Biochemist: How does a binder grip a helical surface where alanines and leucines mix with polar serines and glutamines? That is the problem on this GIY-YIG nuclease family protein from a Spirochaetaceae bacterium.

The target, possibly a single domain: MNGPADWWVYVIACDDRLYTGITTDVERRLRQHRSGGVAAARFTRGADRIELRYSAAVGTRSLALRAEHRIKRLPRSAKLALIASAPDADQLLQQLLLTPTAS

The starting nanobody: QVKLQESGGGLVQPGESLTLSCAVSVRISDSFALGWYRQAPGKQREMVASIITERLTFYLDSVKGRFTVSRDNTKNTVKLQMNSLKPEDTAIYYCNARYYDGDTLYDYWGQGTQVTVSS

The predicted pose of the binder on its target:
């Protein structure tokens, strides 16, 4: 029921590690990660368990890239807290809009 | 078990300020998502503010710019500074701590503190 495909930011658990990415189709991307082959990211290959822990449909690719950048730079503890907080897309975008765009 | 105790509620006039404080009974770490929810009579509980880091906070639209959430891990406290209070801010305010250990999400709630802004 959507217009052009929304971009998502997501976090998956690869065994005991956390991977952040963006995609237009979270289910397909998760299958690619679980395949362990060439379509999987280098970071996720070889993991025994791959579990989706967080996702948000943030809209544009630019917004998804900004969200990805912010989340990737978080230490593991803060990534776990983000998953626990589970902000919706509007809440996450609200934070991104408050951050100065000049940097 | 984790216990949360709110304080600082009360009755105030429109435009006044209050500071809510929440004491957490265990050592909180950077893995905790901490925050405040509120529930007015006849309404669903709603997130007011959540804090992950000092630079990663989330607010309800109607309180943005008026409320500020902060945390002090060394004192095991979470605070909500509420400025420019309005009658629609009247509710029971609950402290919340969420902790995800990689497998299980733990969700802890305080007993709540009443904030009443006279109309």
């Amino acid at each position: 029921m959507n217009g052009p495909a929304d971009w998502w930011v997501y976090v998956i658990a690869c065994d005991d590690r956390l991977y952040t990415g963006i995609t237009t189709d979270v289910e397909r991307r998760l299958r690619q990660h679980r395949s362990g082959g060439v379509a999987a990211a280098r970071f996720t290959r070889g993991a025994d368990r791959i579990e989706l822990r967080y996702s948000a449909a943030v809209g544009t690719r630019s917004l998804a890239l900004r969200a990805e950048h912010r989340i990737k730079r978080l230490p593991r503890s803060a990534k776990l807290a983000l998953i626990a907080s589970a902000p919706d897309a509007d809440q996450l975008l609200q934070q991104l809009l408050l951050t100065p765009t000049a940097s | 078990q984790v216990k949360l105790q709110e304080s600082g509620g009360g009755l105030v006039q429109p435009g006044e300020s209050l500071t809510l404080s929440c004491a957490v009974s265990v050592r909180i770490s950077d893995s905790f998502a901490l925050g405040w929810y509120r529930q007015a009579p006849g309404k669903q509980r709603e997130m007011v503010a959540s804090i992950i880091t000092e630079r990663l906070t989330f607010y309800l639209d109607s309180v943005k710019g008026r409320f500020t959430v902060s945390r002090d891990n060394t004192k095991n406290t979470v605070k909500l500074q509420m400025n420019s209070l309005k009658p629609e801010d009247t509710a029971i305010y609950y402290c919340n701590a969420r902790y995800y250990d990689g497998d299980t999400l733990y969700d802890y709630w305080g007993q709540g503190t009443q904030v009443t802004v006279s109309s």

Structural biologist: All structures and binding changes here are computed, not measured. Numbering runs sequentially along each chain, without an antibody scheme. Initially, the binder's CDR1 and CDR3 cover the target helix around A81 and A84, while CDR2 reaches from there toward Q95.

Biochemist: Does A33L, in the binder's CDR1, compromise binding?

Structural biologist: Yes, severely, in the prediction. A33 nestles against target A81, A84 and S85, and with leucine no reliable pose emerges. There is probably too little room for a branched side chain.

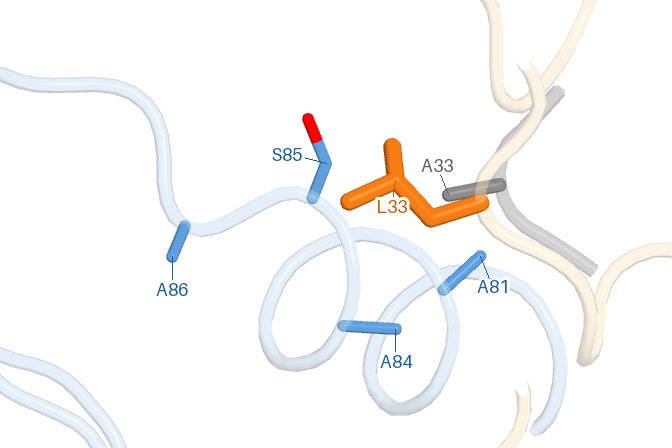
A33L by target A81, A84, S85 and A86, with the old side chain gray, the new one orange and the target blue. Here and below, any dashes link polar atoms that lie close in one sampled model; the discussion ignores those that don't recur across predictions.

Biochemist: Tighter or looser after F58Y+Y99D+L105F, spanning CDR2 and CDR3?

Structural biologist: Predicted to be much looser. F58 lies against target L82, P87, Q91, L92 and Q95, while L105 meets A84 and Y99 grazes it. The variant has no dependable placement, and no single swap can be blamed.

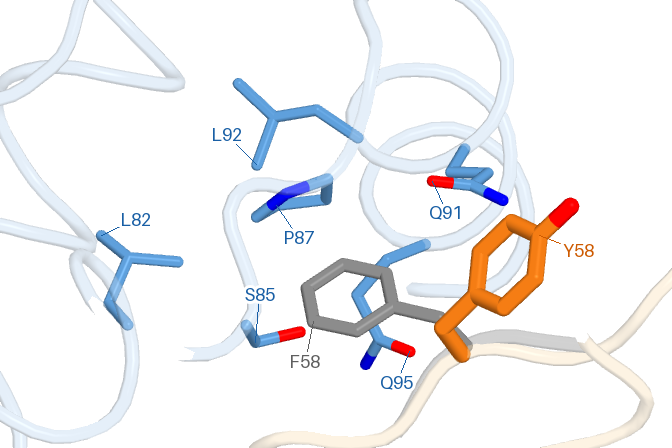
F58Y with target L82, P87, Q91 and Q95.

Biochemist: Does D107E, in CDR3, weaken binding?

Structural biologist: No, it is predicted to strengthen it, and this becomes the working design. Neither acid holds a steady contact, so the effect seems indirect. Binder R98 gains a hydrogen bond to the target's S85 backbone and binder D103 a salt bridge to target R49, though binder Y100 loses its hydrogen bond to R53.

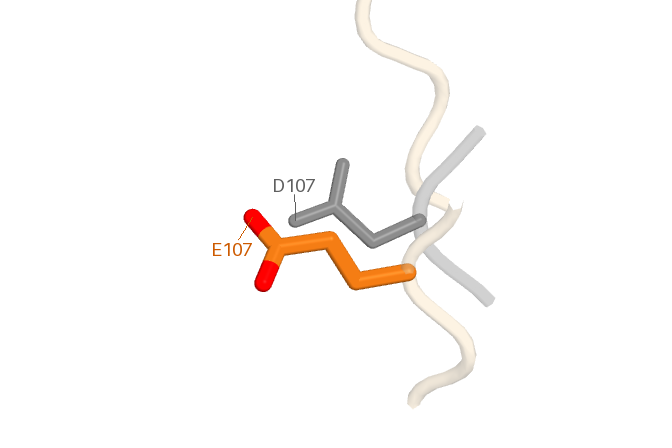
D107E, with no target residue close enough to draw.

Biochemist: Is binding compromised by I52W, in CDR2?

Structural biologist: Yes, the model ranks it lower. Isoleucine fits against target A78, A81 and L82. Tryptophan leaves A78 and hydrogen-bonds to S85 and Q95, but binder S50 and R55 lose their bonds to those same residues. The big ring may simply displace its neighbours.

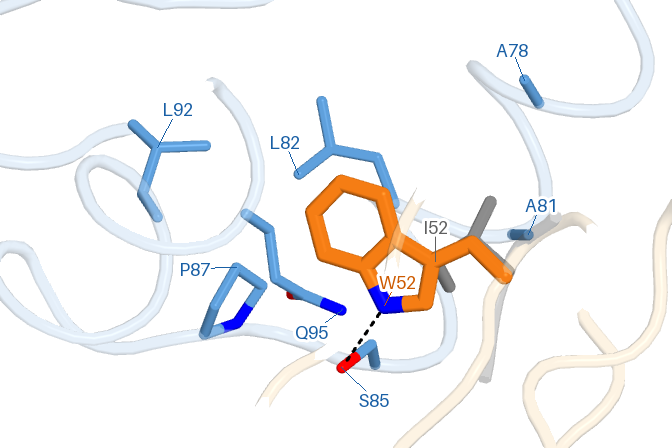
I52W among target A78, A81, L82, S85 and Q95.

Biochemist: Tighter or looser with D30Y, in CDR1?

Structural biologist: Looser, by prediction. Either residue only brushes target S77, A78 and A81, so the ring adds little. Elsewhere, binder R98 loses its bond to S85 and framework M47 leaves target Q91, which may account for the decline.

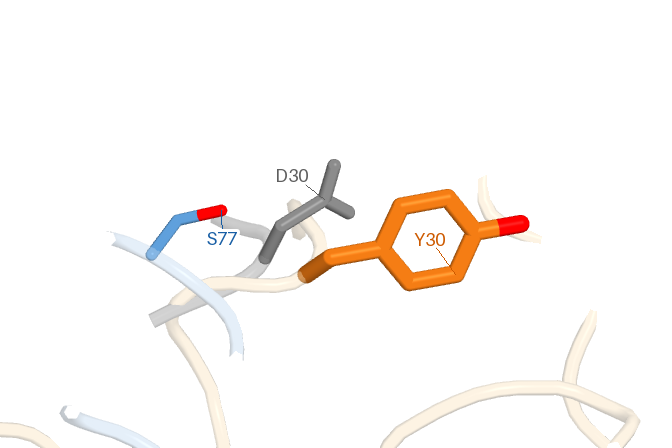
D30Y beside target S77.

Biochemist: Does R98G, in CDR3, weaken binding?

Structural biologist: Yes, sharply, in the model. Arginine rests against target A84 and hydrogen-bonds to the S85 backbone. Glycine has no side chain for either job, and the complex becomes uncertain.

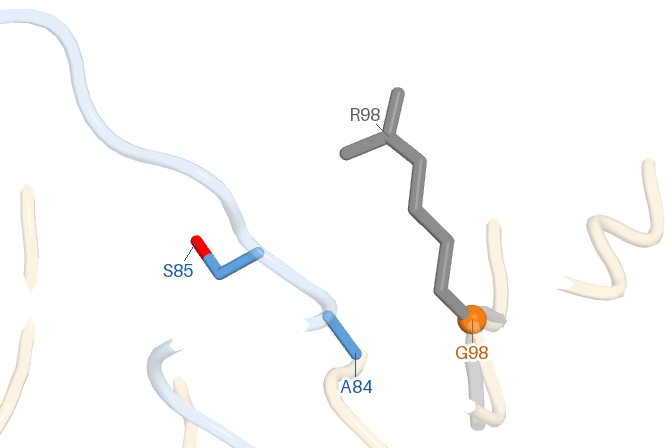
R98G by target A84 and S85.

Biochemist: Does F58V, in CDR2, compromise the working design?

Structural biologist: No, it's a predicted improvement, and we carry it forward. Valine gives up target L82 and P87, keeps Q91 and Q95, and adds Q94. The backbone of binder Y59 now hydrogen-bonds to Q94, suggesting that this strand settles more favorably against the glutamines.

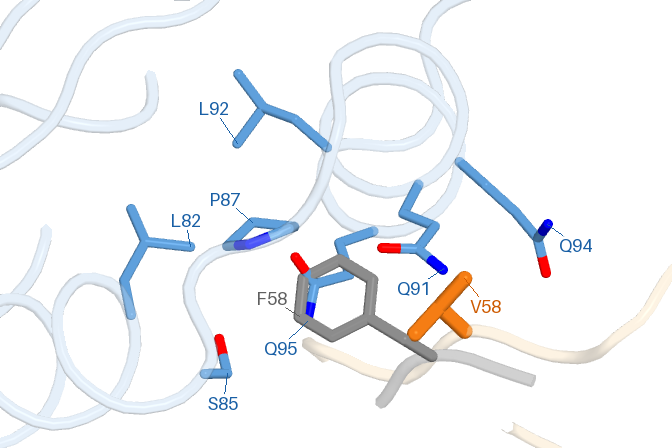
F58V with target L82, P87, Q91, Q94 and Q95.

Biochemist: Tighter or looser after R98S?

Structural biologist: Far looser, as computed, with no trustworthy pose. Serine can donate a hydrogen bond, but is presumably too short to span target A84 and reach the S85 backbone as arginine does.

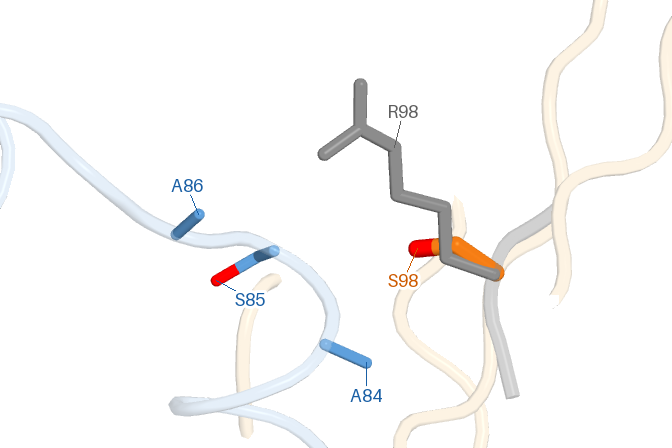
R98S near target A84, S85 and A86.

Biochemist: Does L105Y, in CDR3, weaken binding?

Structural biologist: Yes, the predicted loss is large. Leucine touches target A84, whereas tyrosine finds no steady partner. The binder shifts and its M47 leaves target Q91, so the ring seems poorly accommodated in this background.

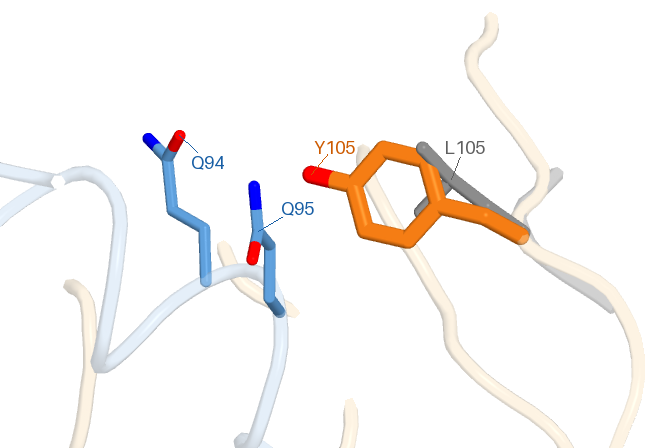
L105Y with target Q94 and Q95.

Biochemist: Does T53N, in CDR2, compromise anything?

Structural biologist: No, its prediction matches the working design, so threonine stays. It has no steady contact, and asparagine merely skims target A78, apparently too lightly to matter.

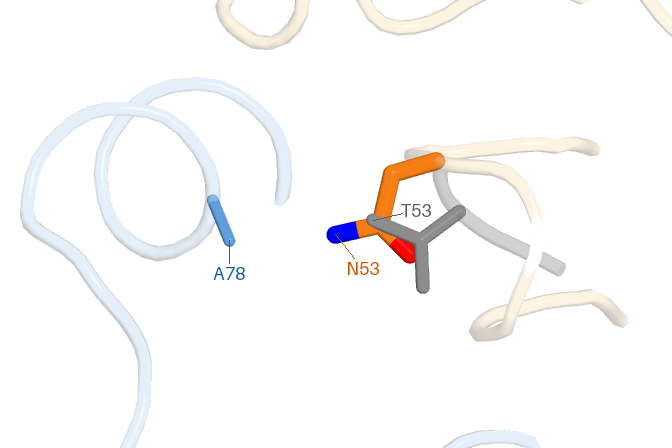
T53N beside target A78.

Biochemist: Tighter or looser for F32S+I52L+R98I, one swap in each CDR?

Structural biologist: Much looser in the prediction, without a settled pose. F32 only grazes target A81, but I52 covers A78, A81 and L82, and R98 bonds to S85. Losing arginine is a plausible cause, though the swaps aren't separated.

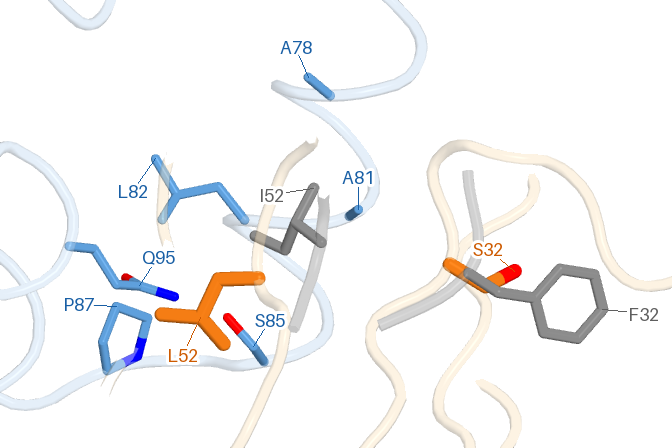
I52L and F32S near target A78, A81 and L82.

Biochemist: Does L34M, in CDR1, weaken binding?

Structural biologist: No, predicted binding looks unaffected. Neither hydrophobic side chain steadily engages the target, and we keep leucine.

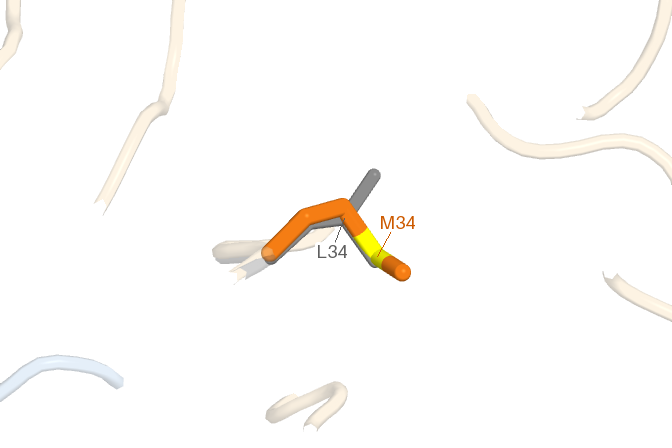
L34M, with no target residue within drawing range.

Biochemist: Does L56I+R98F+L105K, across CDR2 and CDR3, compromise binding?

Structural biologist: Yes, heavily: the model cannot place this variant reliably. L56 normally lies against target L74 and Q95, while R98 and L105 share A84. Phenylalanine cannot supply arginine's hydrogen bond, and lysine brings charge to a nonpolar contact. Any of the swaps could contribute.

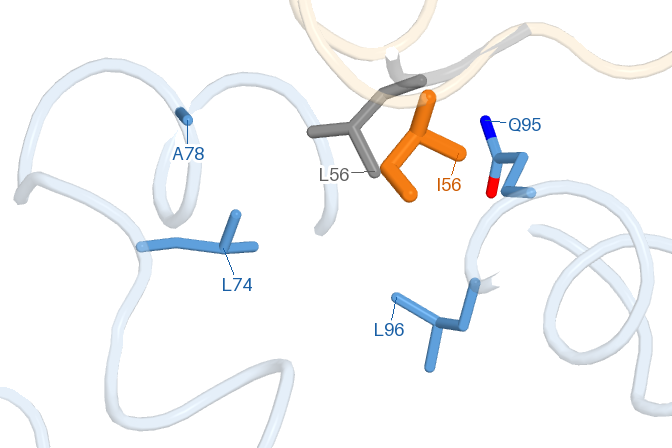
L56I by target L74, A78, Q95 and L96.

Biochemist: Tighter or looser after Y59E, in CDR2?

Structural biologist: Neither, really, by prediction, so tyrosine remains. Some packing changes elsewhere, but the hydrogen bond to target Q94 survives. It uses the binder's backbone, which probably explains why such a different side chain is tolerated.

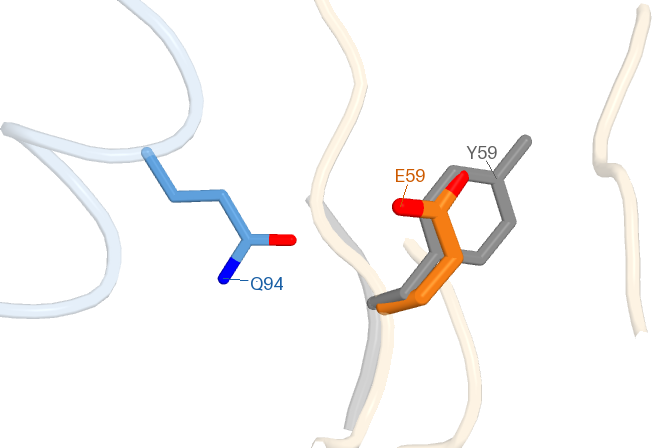
Y59E beside target Q94.

Biochemist: Does R98Y weaken binding?

Structural biologist: Yes, greatly, in the model, and no convincing pose remains. Tyrosine offers bulk and a hydroxyl, but its rigid ring apparently cannot mimic arginine's flexible, charged reach over target A84 to S85.

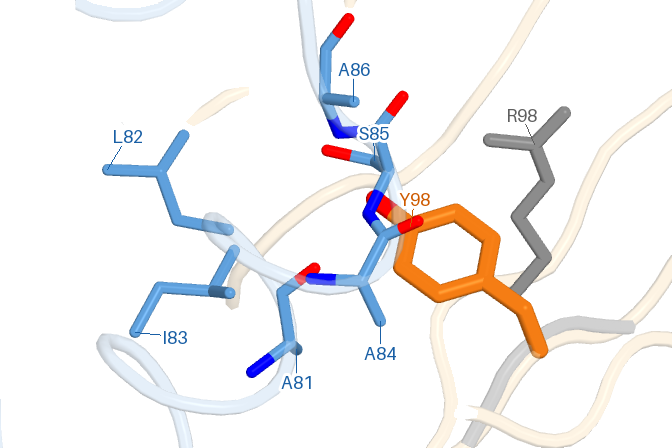
R98Y against the target stretch from A81 to A86.

Biochemist: Does V58Y+Y99W+L105Y, in CDR2 and CDR3, compromise binding?

Structural biologist: No, it's a computed improvement and our new working design. Y58 keeps target Q91 and Q94 but releases Q95, W99 just brushes A84 as tyrosine did, and Y105 preserves leucine's contact with A84. These contacts don't explain the gain, and no swap can take sole credit. L105Y alone fared badly, so its effect evidently depends on its company.

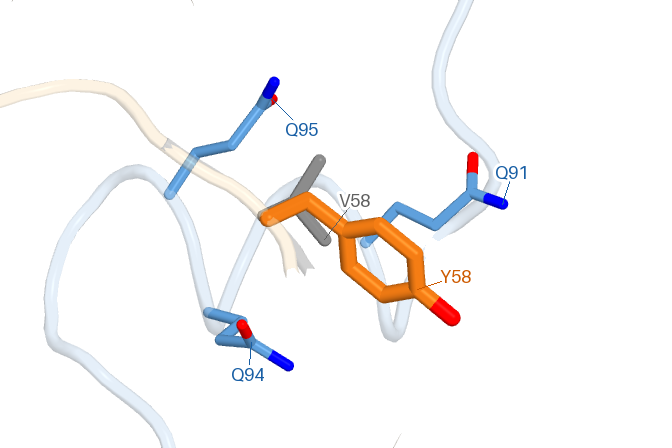
V58Y with target Q91, Q94 and Q95.

Biochemist: Tighter or looser with R55Q, in CDR2?

Structural biologist: Neither, in the prediction, and arginine stays. Both residues only skim target Q95, so this charge seems dispensable. A salt bridge from binder D103 to target R49 appears without a clear benefit.

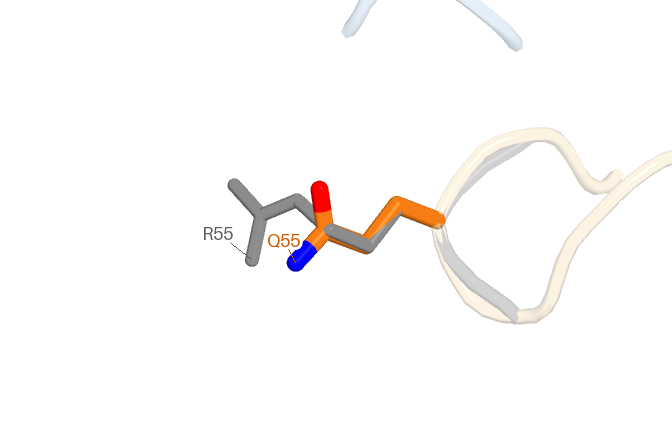
R55Q, with no target residue near enough to show.

Biochemist: Does R98I by itself weaken binding?

Structural biologist: Yes, the predicted drop is steep and the placement unreliable. Arginine now lies against both target A84 and S85 while bonding to the S85 backbone. Isoleucine's side chain cannot make that bond, so hydrophobic bulk appears insufficient.

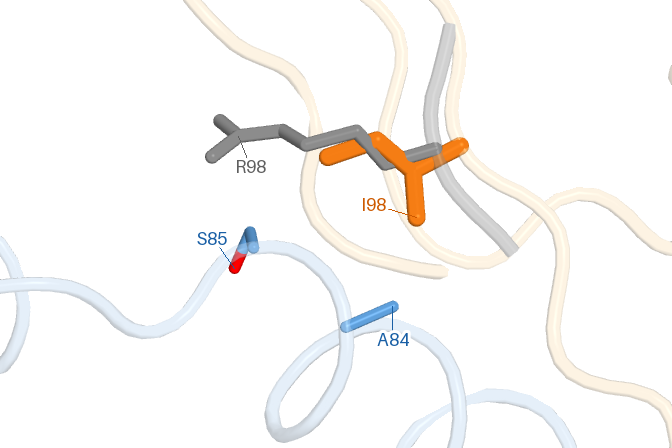
R98I by target A84 and S85.

Biochemist: Does L56I+Y59F+Y105E, in CDR2 and CDR3, compromise binding?

Structural biologist: Yes, badly, as modelled, leaving no credible pose. Phenylalanine should still allow the backbone bond to target Q94. I suspect the altered branching against L74 and Q95, or the acid replacing a ring beside A84, but neither is isolated.

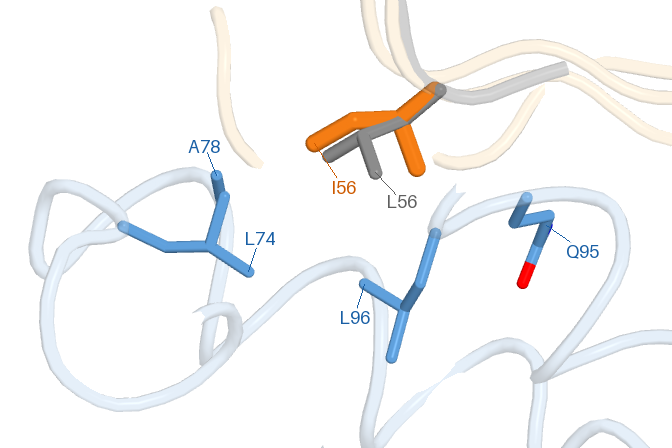
L56I near target L74, A78, Q95 and L96.

Biochemist: Which design comes out best overall?

Structural biologist: The one carrying F58Y+Y99W+L105Y+D107E relative to the start. Its predicted binding is far better, with a confidently modelled interface.

Its sequence: QVKLQESGGGLVQPGESLTLSCAVSVRISDSFALGWYRQAPGKQREMVASIITERLTYYLDSVKGRFTVSRDNTKNTVKLQMNSLKPEDTAIYYCNARWYDGDTYYEYWGQGTQVTVSS

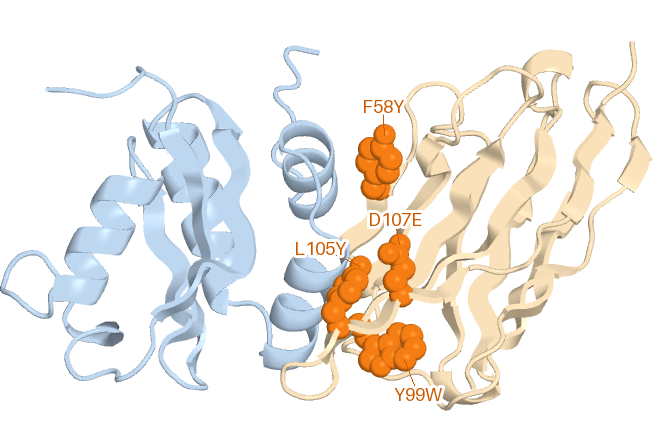
The final complex, target pale blue and binder pale orange, with side chains that differ from the start as orange spheres.

Biochemist: So what does this target want from a binder?

Structural biologist: The predictions most clearly favor arginine at binder position 98, lying over target A84 and bonding to the S85 backbone. Every replacement tried, whether small, aliphatic or aromatic, fares far worse. They also favor a small alanine at 33 and a compact isoleucine at 52 against the helix around target A81, so avoid the extra bulk of A33L and I52W.

Binder L56 supplies hydrophobic contact with target L74 and Q95, and Y100 with I83 and A84, though neither is tested alone. At the target's Q91 and Q94, valine or tyrosine can serve at binder 58, beside a backbone hydrogen bond from 59 that tolerates a different side chain. Glutamate at 107 helps, apparently indirectly, while tyrosine at 30 is disfavored. Tyrosine at 105 is favored only together with Y58 and W99, so avoid introducing it alone.